# Fitting an antibody to a charged, helical face of a P-II protein

A surface that mixes charged and greasy side chains asks two things of a binder: cover the hydrocarbon, and give every buried charge a partner to replace the water it loses. This site on a nitrogen regulatory protein of the P-II family, from Bacteroidota, posed that problem for an antibody Fv.

Target sequence: MKAIFIAFNQAYNEEIVDLLQKRGQRGYTKWEDIAGRGTFYGEPHLGNHAWPTQNHAIFAAVPDEVVPVIMADLRMTDEAHPDLGLRAYVLNIEQSY

Starting design: VH: QVQLQESGPGLVKPSETLSLTCTVSGFSVRYDLIHWVRQAPGKGLEWLGVILDSGATAYNTPFTSRLTISVDTSKNQFSLKLSSVTAADTAVYYCARERGIDDYHWGQGTLVTVSS VL: EIVLTQSPDFQSVTPKEKVTITCRASQSVGEWLHWYQQKPDQSPKLLIKHASTLESGIPSRFSGSGSGTDFTLTINSLEAEDAATYYCQQDLGVPWTFGQGTKLEIK

The two are predicted to dock like this:
Amino acid sequence: MKAIFIAFNQAYNEEIVDLLQKRGQRGYTKWEDIAGRGTFYGEPHLGNHAWPTQNHAIFAAVPDEVVPVIMADLRMTDEAHPDLGLRAYVLNIEQSY
Amino acid sequence: QVQLQESGPGLVKPSETLSLTCTVSGFSVRYDLIHWVRQAPGKGLEWLGVILDSGATAYNTPFTSRLTISVDTSKNQFSLKLSSVTAADTAVYYCARERGIDDYHWGQGTLVTVSS
Amino acid sequence: EIVLTQSPDFQSVTPKEKVTITCRASQSVGEWLHWYQQKPDQSPKLLIKHASTLESGIPSRFSGSGSGTDFTLTINSLEAEDAATYYCQQDLGVPWTFGQGTKLEIK
């Protein structure tokens, strides 16, 4: 079991959630309307008058065997949408409840 | 246009290894999931496994000890090997491409007969 | 493993009639259910994806509905070319599983 943390442009929320659901991941925690900066040259997503775009973030526990598939789906989506601002991290879970 | 073509020997003797190749054309196989599915004559469809272009695989549980799926991305080729075959492994073998969540393409299939 | 059960197994139908085929999943698959048509000696042909989305190039007489565990494929005015075996398939994660198939024949 691994944890995956995904931060992305809120405009793509449906696409990111659909990817997770298709890969069998029904359980996740989501943060809405967060600020972030995804790339060195990317536009900041701060949710203010100067930079109105905001991010969402999703945290989910996923089976180890599904991780490569989810990561490939995310990379494909990021390449197709240059303004996605996607960041994804895969973490080991030491304990969970 | 994405096209998939399965190829293989057609006839395999019992206890030997069945080897198939799926060649993908029309697009790069980057981020593609290539599935293998078979259909025994007059029977339904049975999923065997999947491979990502990175080489990561998942196999259907009954086949984990006999099945190997591999990829050569430089040739856009995916291979299936099924060891220790019996008459029950006689089927049409398909490869199918899944890209993202909504893009599906199937090959034409190749019949493999396991017979003495 | 998610088991898909189709009904009926076989149906002999008259052209221009409405045909309904059902697929029941052993647990929820959300909308991740697809319908295929297969004619003899051919690969499966995708008709409906995501329960209700018609694949490009498929005639509008085909439609799909349902979500969760209960799904329906409908052919609103059957044509002779629709004689085939129809399969539902789910891809909520892996493995893929398929229904046992429904064979339609023309009277």

Antibody residues carry H: for the heavy chain or L: for the light chain, and residues without a prefix belong to the target. Numbering runs sequentially along each chain rather than following an antibody scheme.

One helical stretch of the site presented D18, L19, Q21, K22 and R23, followed by a loop carrying G24 and R26. Another placed the nonpolar V66, P68, V69, A72 and M76 among charged residues such as E65, R75 and E79.

Structures and outcomes alike were computed, not measured, with each edit's effect inferred from how a structure prediction model rated the interface. Every round began from the running best and was compared with it.

## Round 1: L:G30Y

With L:G30Y in CDR-L1, the antibody was predicted to bind better. Glycine had made no steady contact, whereas the tyrosine lay against Q21. L:W32 also gained a hydrogen bond to Q21 and H:R99 reached M76, although L:L92 left G24. The ring probably helped by covering unused surface, and the edit was carried forward.

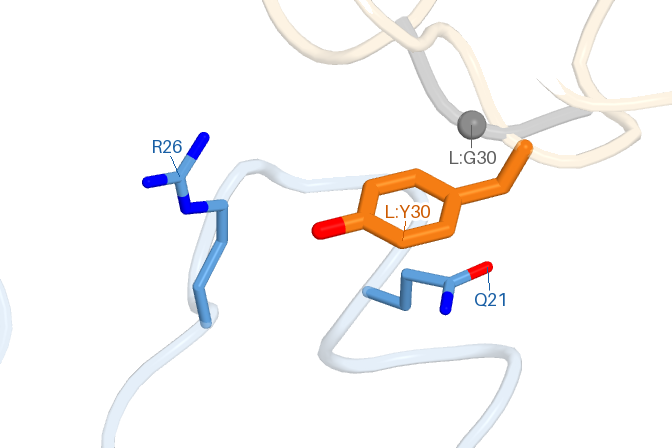
L:G30Y near Q21 and R26, with the old side chain in gray, the new one in orange and target residues in blue. Dashes in these pictures mark polar contacts in a single prediction; a bond that most other predictions lack is treated as absent in the text.

## Round 2: L:L92Y

The CDR-L3 edit L:L92Y left predicted affinity about the same. Leucine had rested against K22, while tyrosine met Q21 and G24 instead. The H:G100 backbone gained a hydrogen bond to K22, and L:V94 reached V69. This looked like an even trade, and the running best stood.

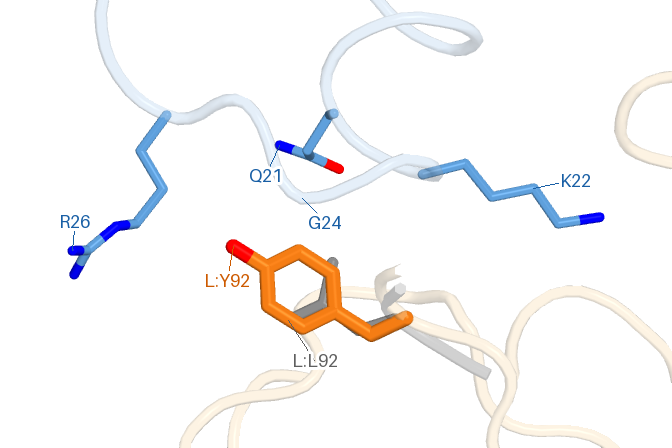
L:L92Y beside Q21, K22, G24 and R26.

## Round 3: L:D91Y

L:D91Y, also in CDR-L3, was expected to reduce affinity sharply and was dropped. Aspartate had formed a salt bridge with K22, whereas tyrosine could touch the lysine but not balance its charge. H:I101 also lost its packing against K22, and H:G100 its backbone bond to R23. The enclosed lysine probably needed its acidic partner.

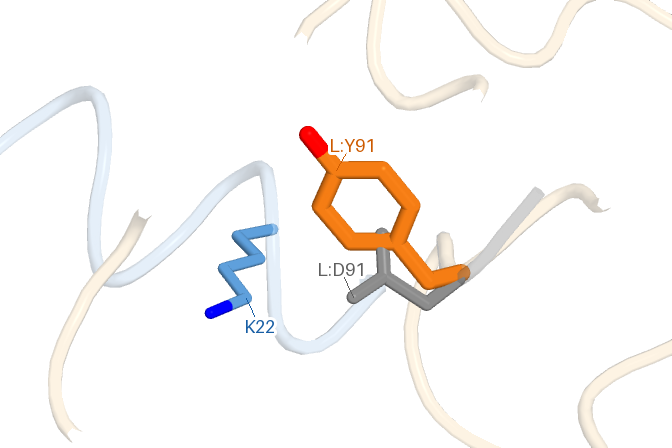
L:D91Y with K22.

## Round 4: H:G100D

The variant carrying H:G100D in CDR-H3 was predicted to bind far worse and was set aside. The glycine backbone had hydrogen-bonded to R23. The variant could not be placed reliably on the target, so its contacts were unknown. Glycine fits tight spaces and unusual backbone angles, and either property may have mattered.

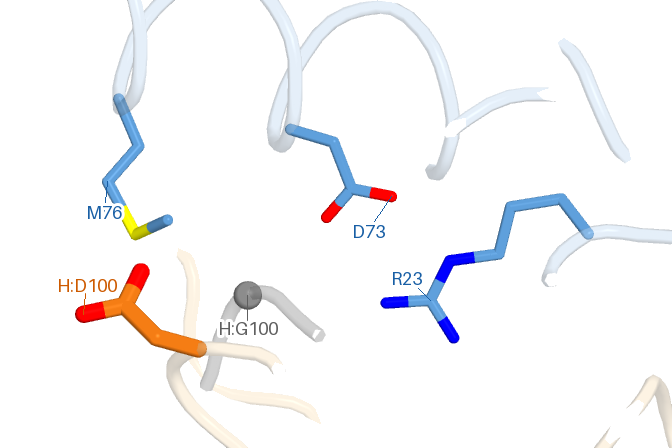
H:G100D laid onto the earlier design's pose, near R23, D73 and M76.

## Round 5: H:I101D and L:D91Q

Together, H:I101D and L:D91Q were expected to reduce affinity greatly, and neither was kept. The CDR-H3 isoleucine had covered L19 and K22 and bonded to K22 through its backbone, while L:D91 had paired with that lysine's charge. No dependable arrangement emerged for the variant. One edit put a charge into a greasy contact and the other neutralized a salt bridge partner, so either could have done harm.

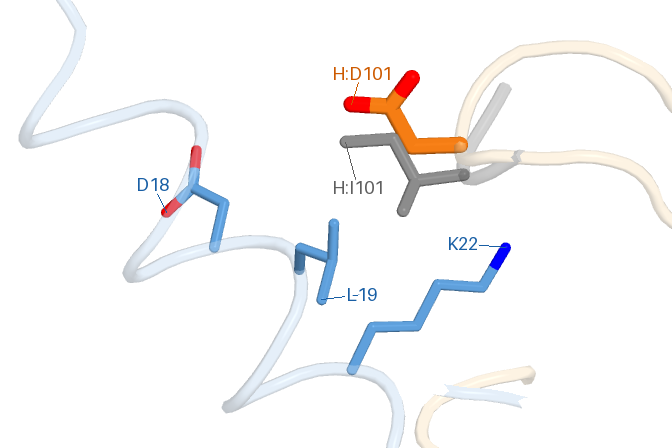
H:I101D superimposed on the earlier design's pose, with D18, L19 and K22.

## Round 6: L:W32E

Predicted binding was far worse after L:W32E in CDR-L1, and the edit was discarded. Tryptophan had lain across D18 and K22 while hydrogen-bonding to Q21. The new complex was too uncertain to interpret, but losing the broad ring was a likely cause, perhaps compounded by placing an acid near D18.

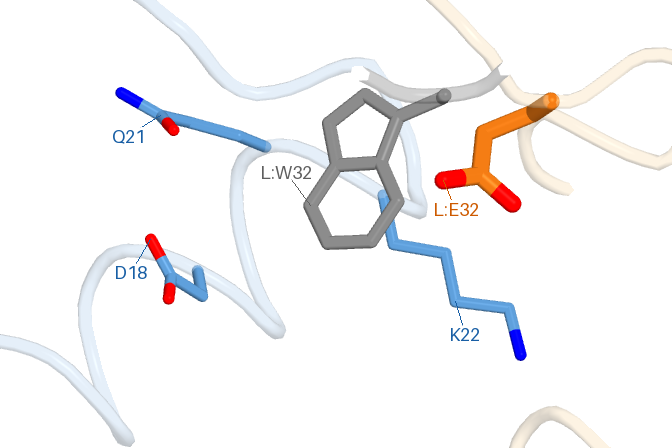
L:W32E beside D18, Q21 and K22.

## Round 7: H:E98V and L:W32T

Combining H:E98V with L:W32T gave a design predicted to bind much worse, so the running best stayed. The CDR-H3 glutamate had formed salt bridges with K22 and R23, which valine cannot make. Threonine is also too small to span D18, Q21 and K22 as tryptophan had. The variant had no trustworthy placement, and the blame could not be divided between the edits.

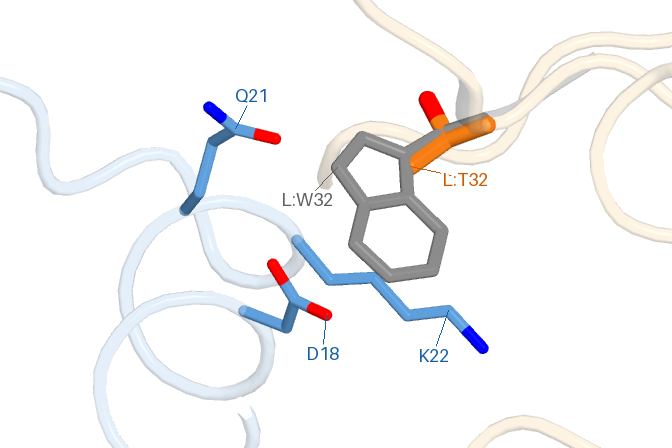
L:W32T laid onto the earlier design's pose, with D18, Q21 and K22.

## Round 8: H:A58F

H:A58F in CDR-H2 was expected to enhance affinity and joined the running best. Alanine had made no lasting contact, but phenylalanine reached E65 and V69. L:V94 also settled against V69, and backbone hydrogen bonds appeared from H:G100 to K22 and from L:G93 to R23. Burying more of the nonpolar patch around V69 plausibly explained the gain.

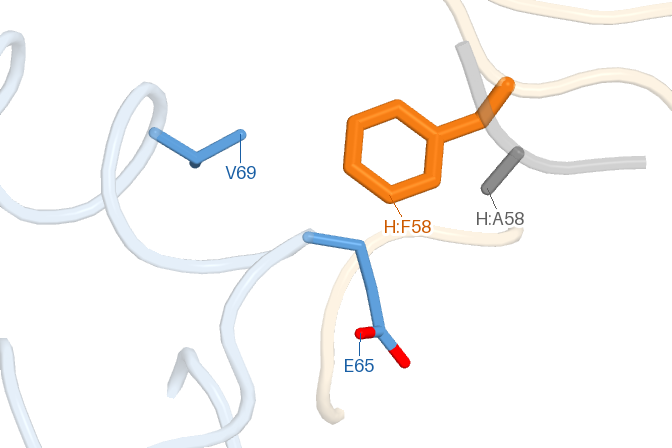
H:A58F next to E65 and V69.

## Round 9: L:W32Y

The aromatic swap L:W32Y was predicted to bind far worse and was rejected. Tyrosine touched Q21 and K22, and hydrogen-bonded to D18, Q21 and the backbone of D18 and K22. These contacts did not readily explain so large a loss. Tryptophan's wider ring, which had lain against D18, may have mattered more than extra hydrogen bonds, which often merely replace bonds to water.

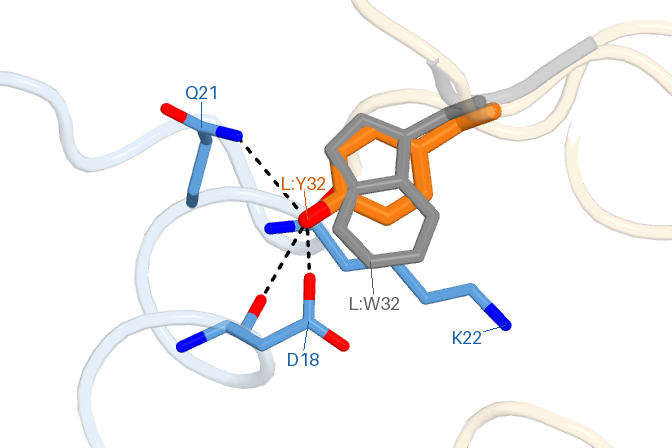
L:W32Y with D18, Q21 and K22.

## Round 10: H:Y31M

A large fall in predicted affinity followed H:Y31M in CDR-H1, so tyrosine stayed. It had stretched over A72, R75, M76 and E79, with a hydrogen bond to E79. Methionine retained the packing except at A72, but lost that bond. Hydrogen bonds from the H:G100 backbone to K22 and from L:Y30 to R26 also disappeared. The position seemed to favor a rigid ring with a polar tip.

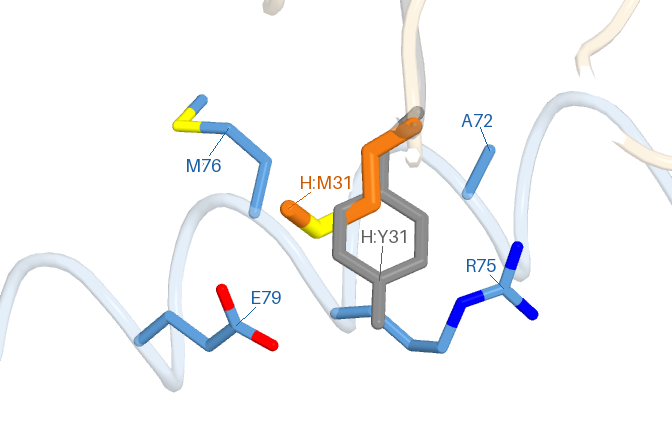
H:Y31M alongside A72, R75, M76 and E79.

## Round 11: H:Y104D

H:Y104D in CDR-H3 was expected to reduce affinity severely and was not retained. Tyrosine had hydrogen-bonded to K22, while aspartate found no steady partner, perhaps because it was too short. The antibody shifted: H:D53 paired with R75 and joined H:L33 against M76, but H:Y31 lost A72, R75 and its bond to E79. A complementary charge was apparently of little use without the reach.

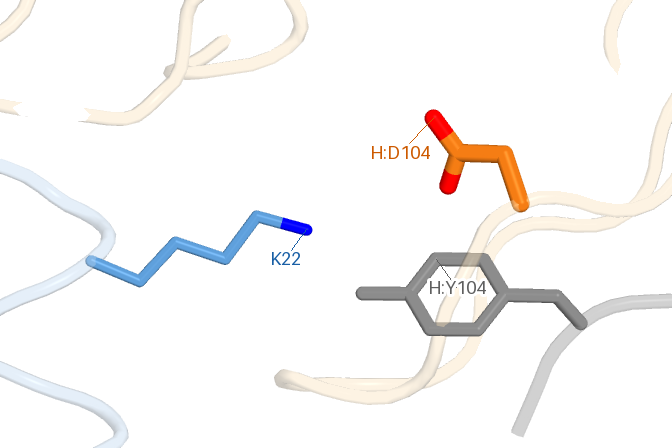
H:Y104D with K22.

## Round 12: H:G100E and L:W32E

With both H:G100E and L:W32E, the antibody was predicted to bind far worse, and the pair was dropped. Glycine had bonded to K22 through its backbone, and tryptophan had engaged D18, Q21 and K22. No reliable binding geometry remained. Because L:W32E had been very damaging alone, this round said little about H:G100E.

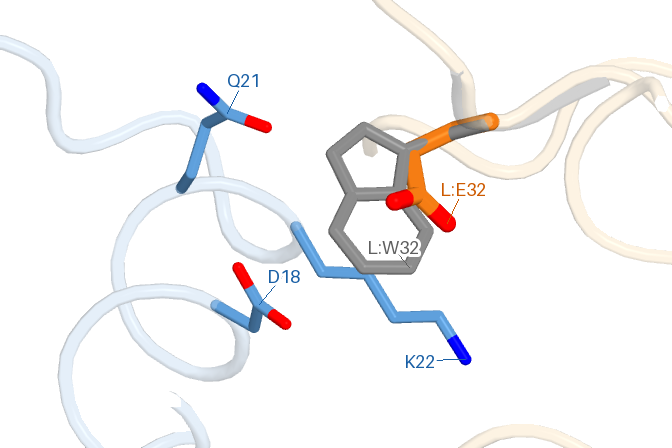
L:W32E superimposed on the earlier design's pose, near D18, Q21 and K22.

## Round 13: H:L52P

The CDR-H2 variant H:L52P was predicted to bind worse and was left behind. Leucine had nestled against P68, V69 and A72, whereas proline only grazed P68 and A72. H:F58 lost V69, and H:Y31 lost A72 and its bond to E79. New contacts of H:I101 with D18 and L:V94 with V66 did not compensate. Proline's short reach and constrained backbone probably loosened the nonpolar patch.

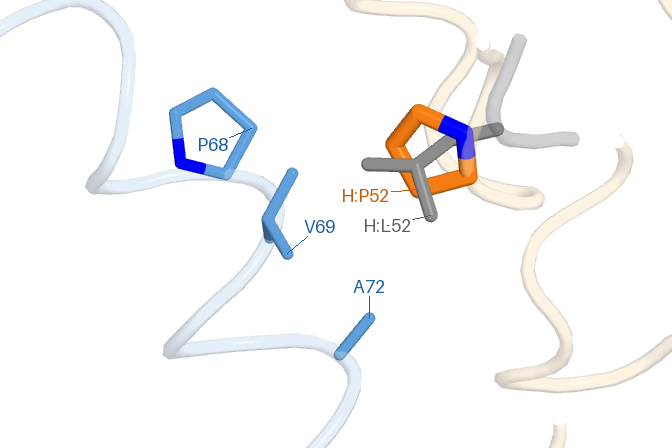
H:L52P near P68, V69 and A72.

## Round 14: H:I101L and L:L92Y

The pairing of H:I101L and L:L92Y was expected to enhance affinity, and both entered the running best. H:L101 kept isoleucine's contacts with L19 and K22, reached D18 and made a backbone hydrogen bond to K22. L:Y92 again exchanged K22 for Q21 and G24, while L:G93 lost its bond to R23. The neutral result of round 2 pointed toward the leucine, but the background had since changed and H:I101L was never tried alone, so the credit belonged to the pair.

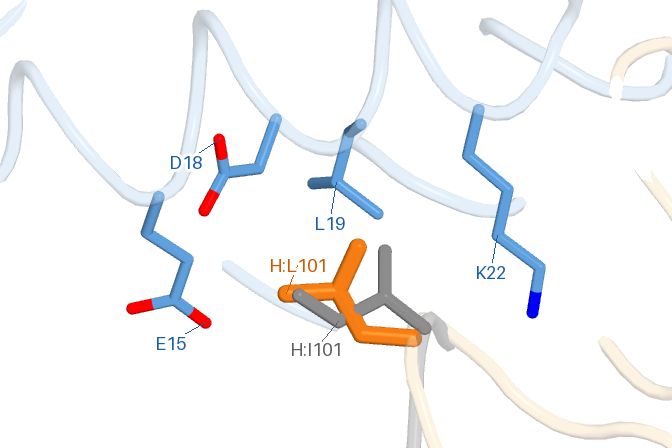
H:I101L among E15, D18, L19 and K22.

## Round 15: H:R30K

H:R30K in CDR-H1 made no appreciable difference to predicted binding, and arginine was retained. Both side chains formed a salt bridge with E79, suggesting that either positive group could serve.

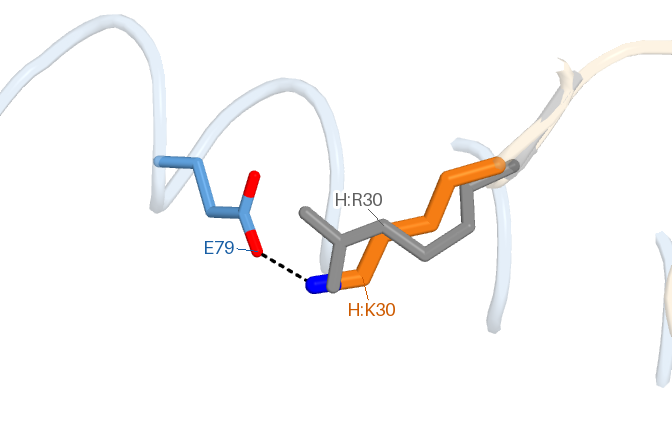
H:R30K with E79.

## Round 16: L:E31K

Expected affinity held roughly level after the CDR-L1 charge reversal L:E31K, which was not adopted. Glutamate had sat near the like charge of D18, and lysine turned that encounter into a salt bridge. The contacts alone would have suggested a gain. Water may have screened the repulsion and the attraction alike.

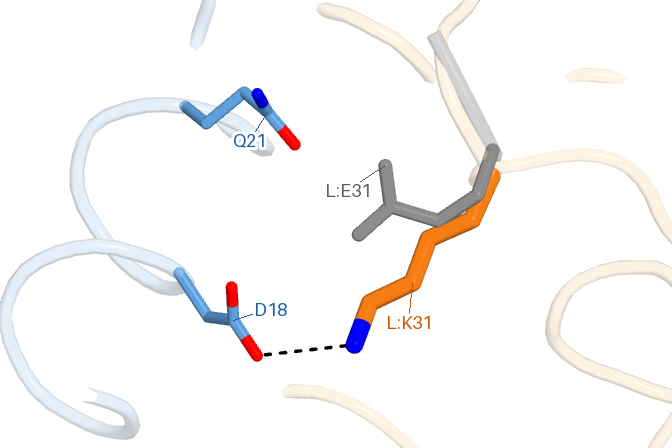
L:E31K beside D18 and Q21.

## Round 17: L:S52T

The CDR-L2 variant L:S52T was predicted to bind about as well as the running best, which stayed in place. Neither serine nor threonine made steady contact with the target, so the extra methyl group presumably had little to act on.

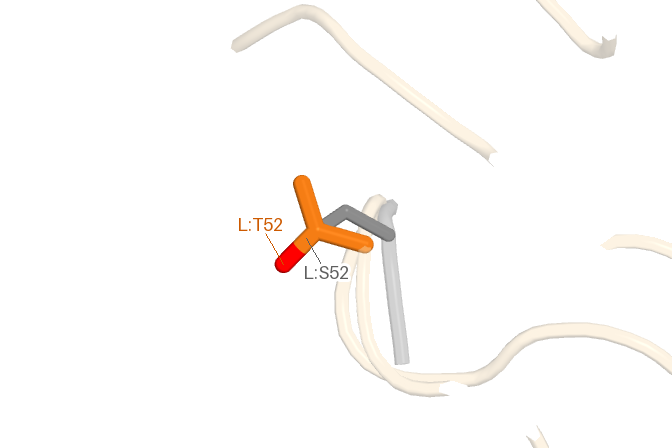
L:S52T, with no target residue close enough to be drawn.

## Round 18: H:L101D

H:L101D was expected to reduce affinity steeply, so leucine remained. It had covered D18, L19 and K22, with a backbone bond to K22, and the aspartate variant could not be positioned with any certainty. An acid probably suited neither greasy L19 nor negative D18. Unlike round 5, this round isolated aspartate here as enough to damage predicted binding.

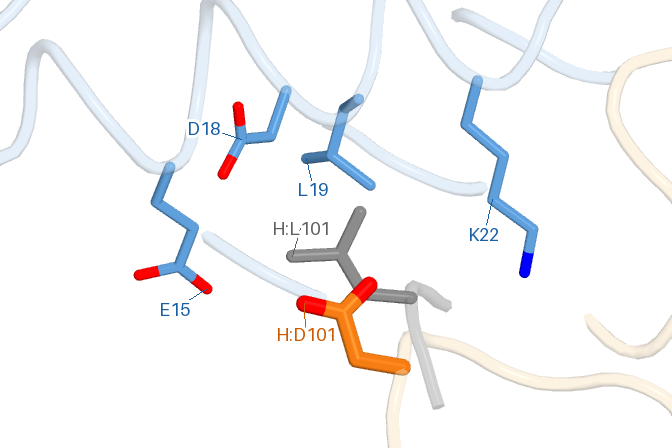
H:L101D laid onto the earlier design's pose, with E15, D18, L19 and K22.

## The overall best design

The best design carried L:G30Y, H:A58F, H:I101L and L:L92Y. It was predicted to bind far better than the start, and its interface was modelled with confidence.

Final design: VH: QVQLQESGPGLVKPSETLSLTCTVSGFSVRYDLIHWVRQAPGKGLEWLGVILDSGATFYNTPFTSRLTISVDTSKNQFSLKLSSVTAADTAVYYCARERGLDDYHWGQGTLVTVSS VL: EIVLTQSPDFQSVTPKEKVTITCRASQSVYEWLHWYQQKPDQSPKLLIKHASTLESGIPSRFSGSGSGTDFTLTINSLEAEDAATYYCQQDYGVPWTFGQGTKLEIK

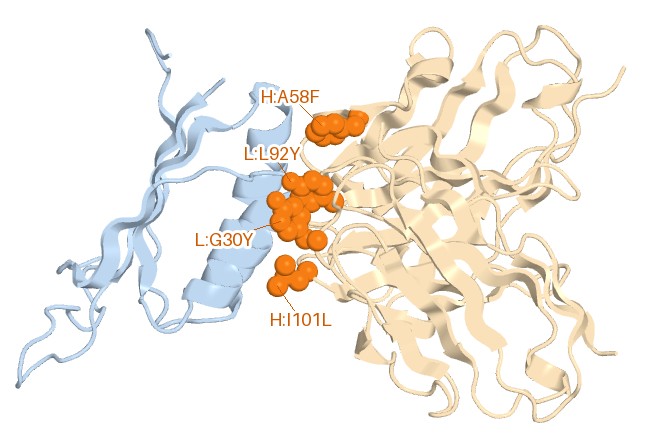
The whole final complex, with the target in pale blue, the antibody in pale orange and side chains that differ from the start as orange spheres.

## What this target wants from a binder

The predictions favored surrounding K22 with partners for both its charge and its hydrocarbon stem. That meant an acid at L:91, a hydrogen-bonding tyrosine at H:104, a branched hydrophobic residue at H:101 and tryptophan at L:32, with glycine kept at H:100. The acid at H:98 paired with K22 and R23, although it was never edited alone.

Along the other helical stretch, they favored tyrosine at H:31, spanning A72 to E79, and nonpolar bulk from H:L52 and H:F58 around P68 and V69. The single edits that raised predicted affinity put aromatic rings at L:30 and H:58, where small residues had made no steady contact. There was latitude for arginine or lysine at H:30, either charge at L:31, serine or threonine at L:52, and leucine or tyrosine at L:92.

The predictions argued against acids at H:100, H:101, H:104 or L:32, against proline at H:52, and against giving up the charge at L:91 or the ring at H:31. At L:32, even tyrosine was a poor substitute for tryptophan.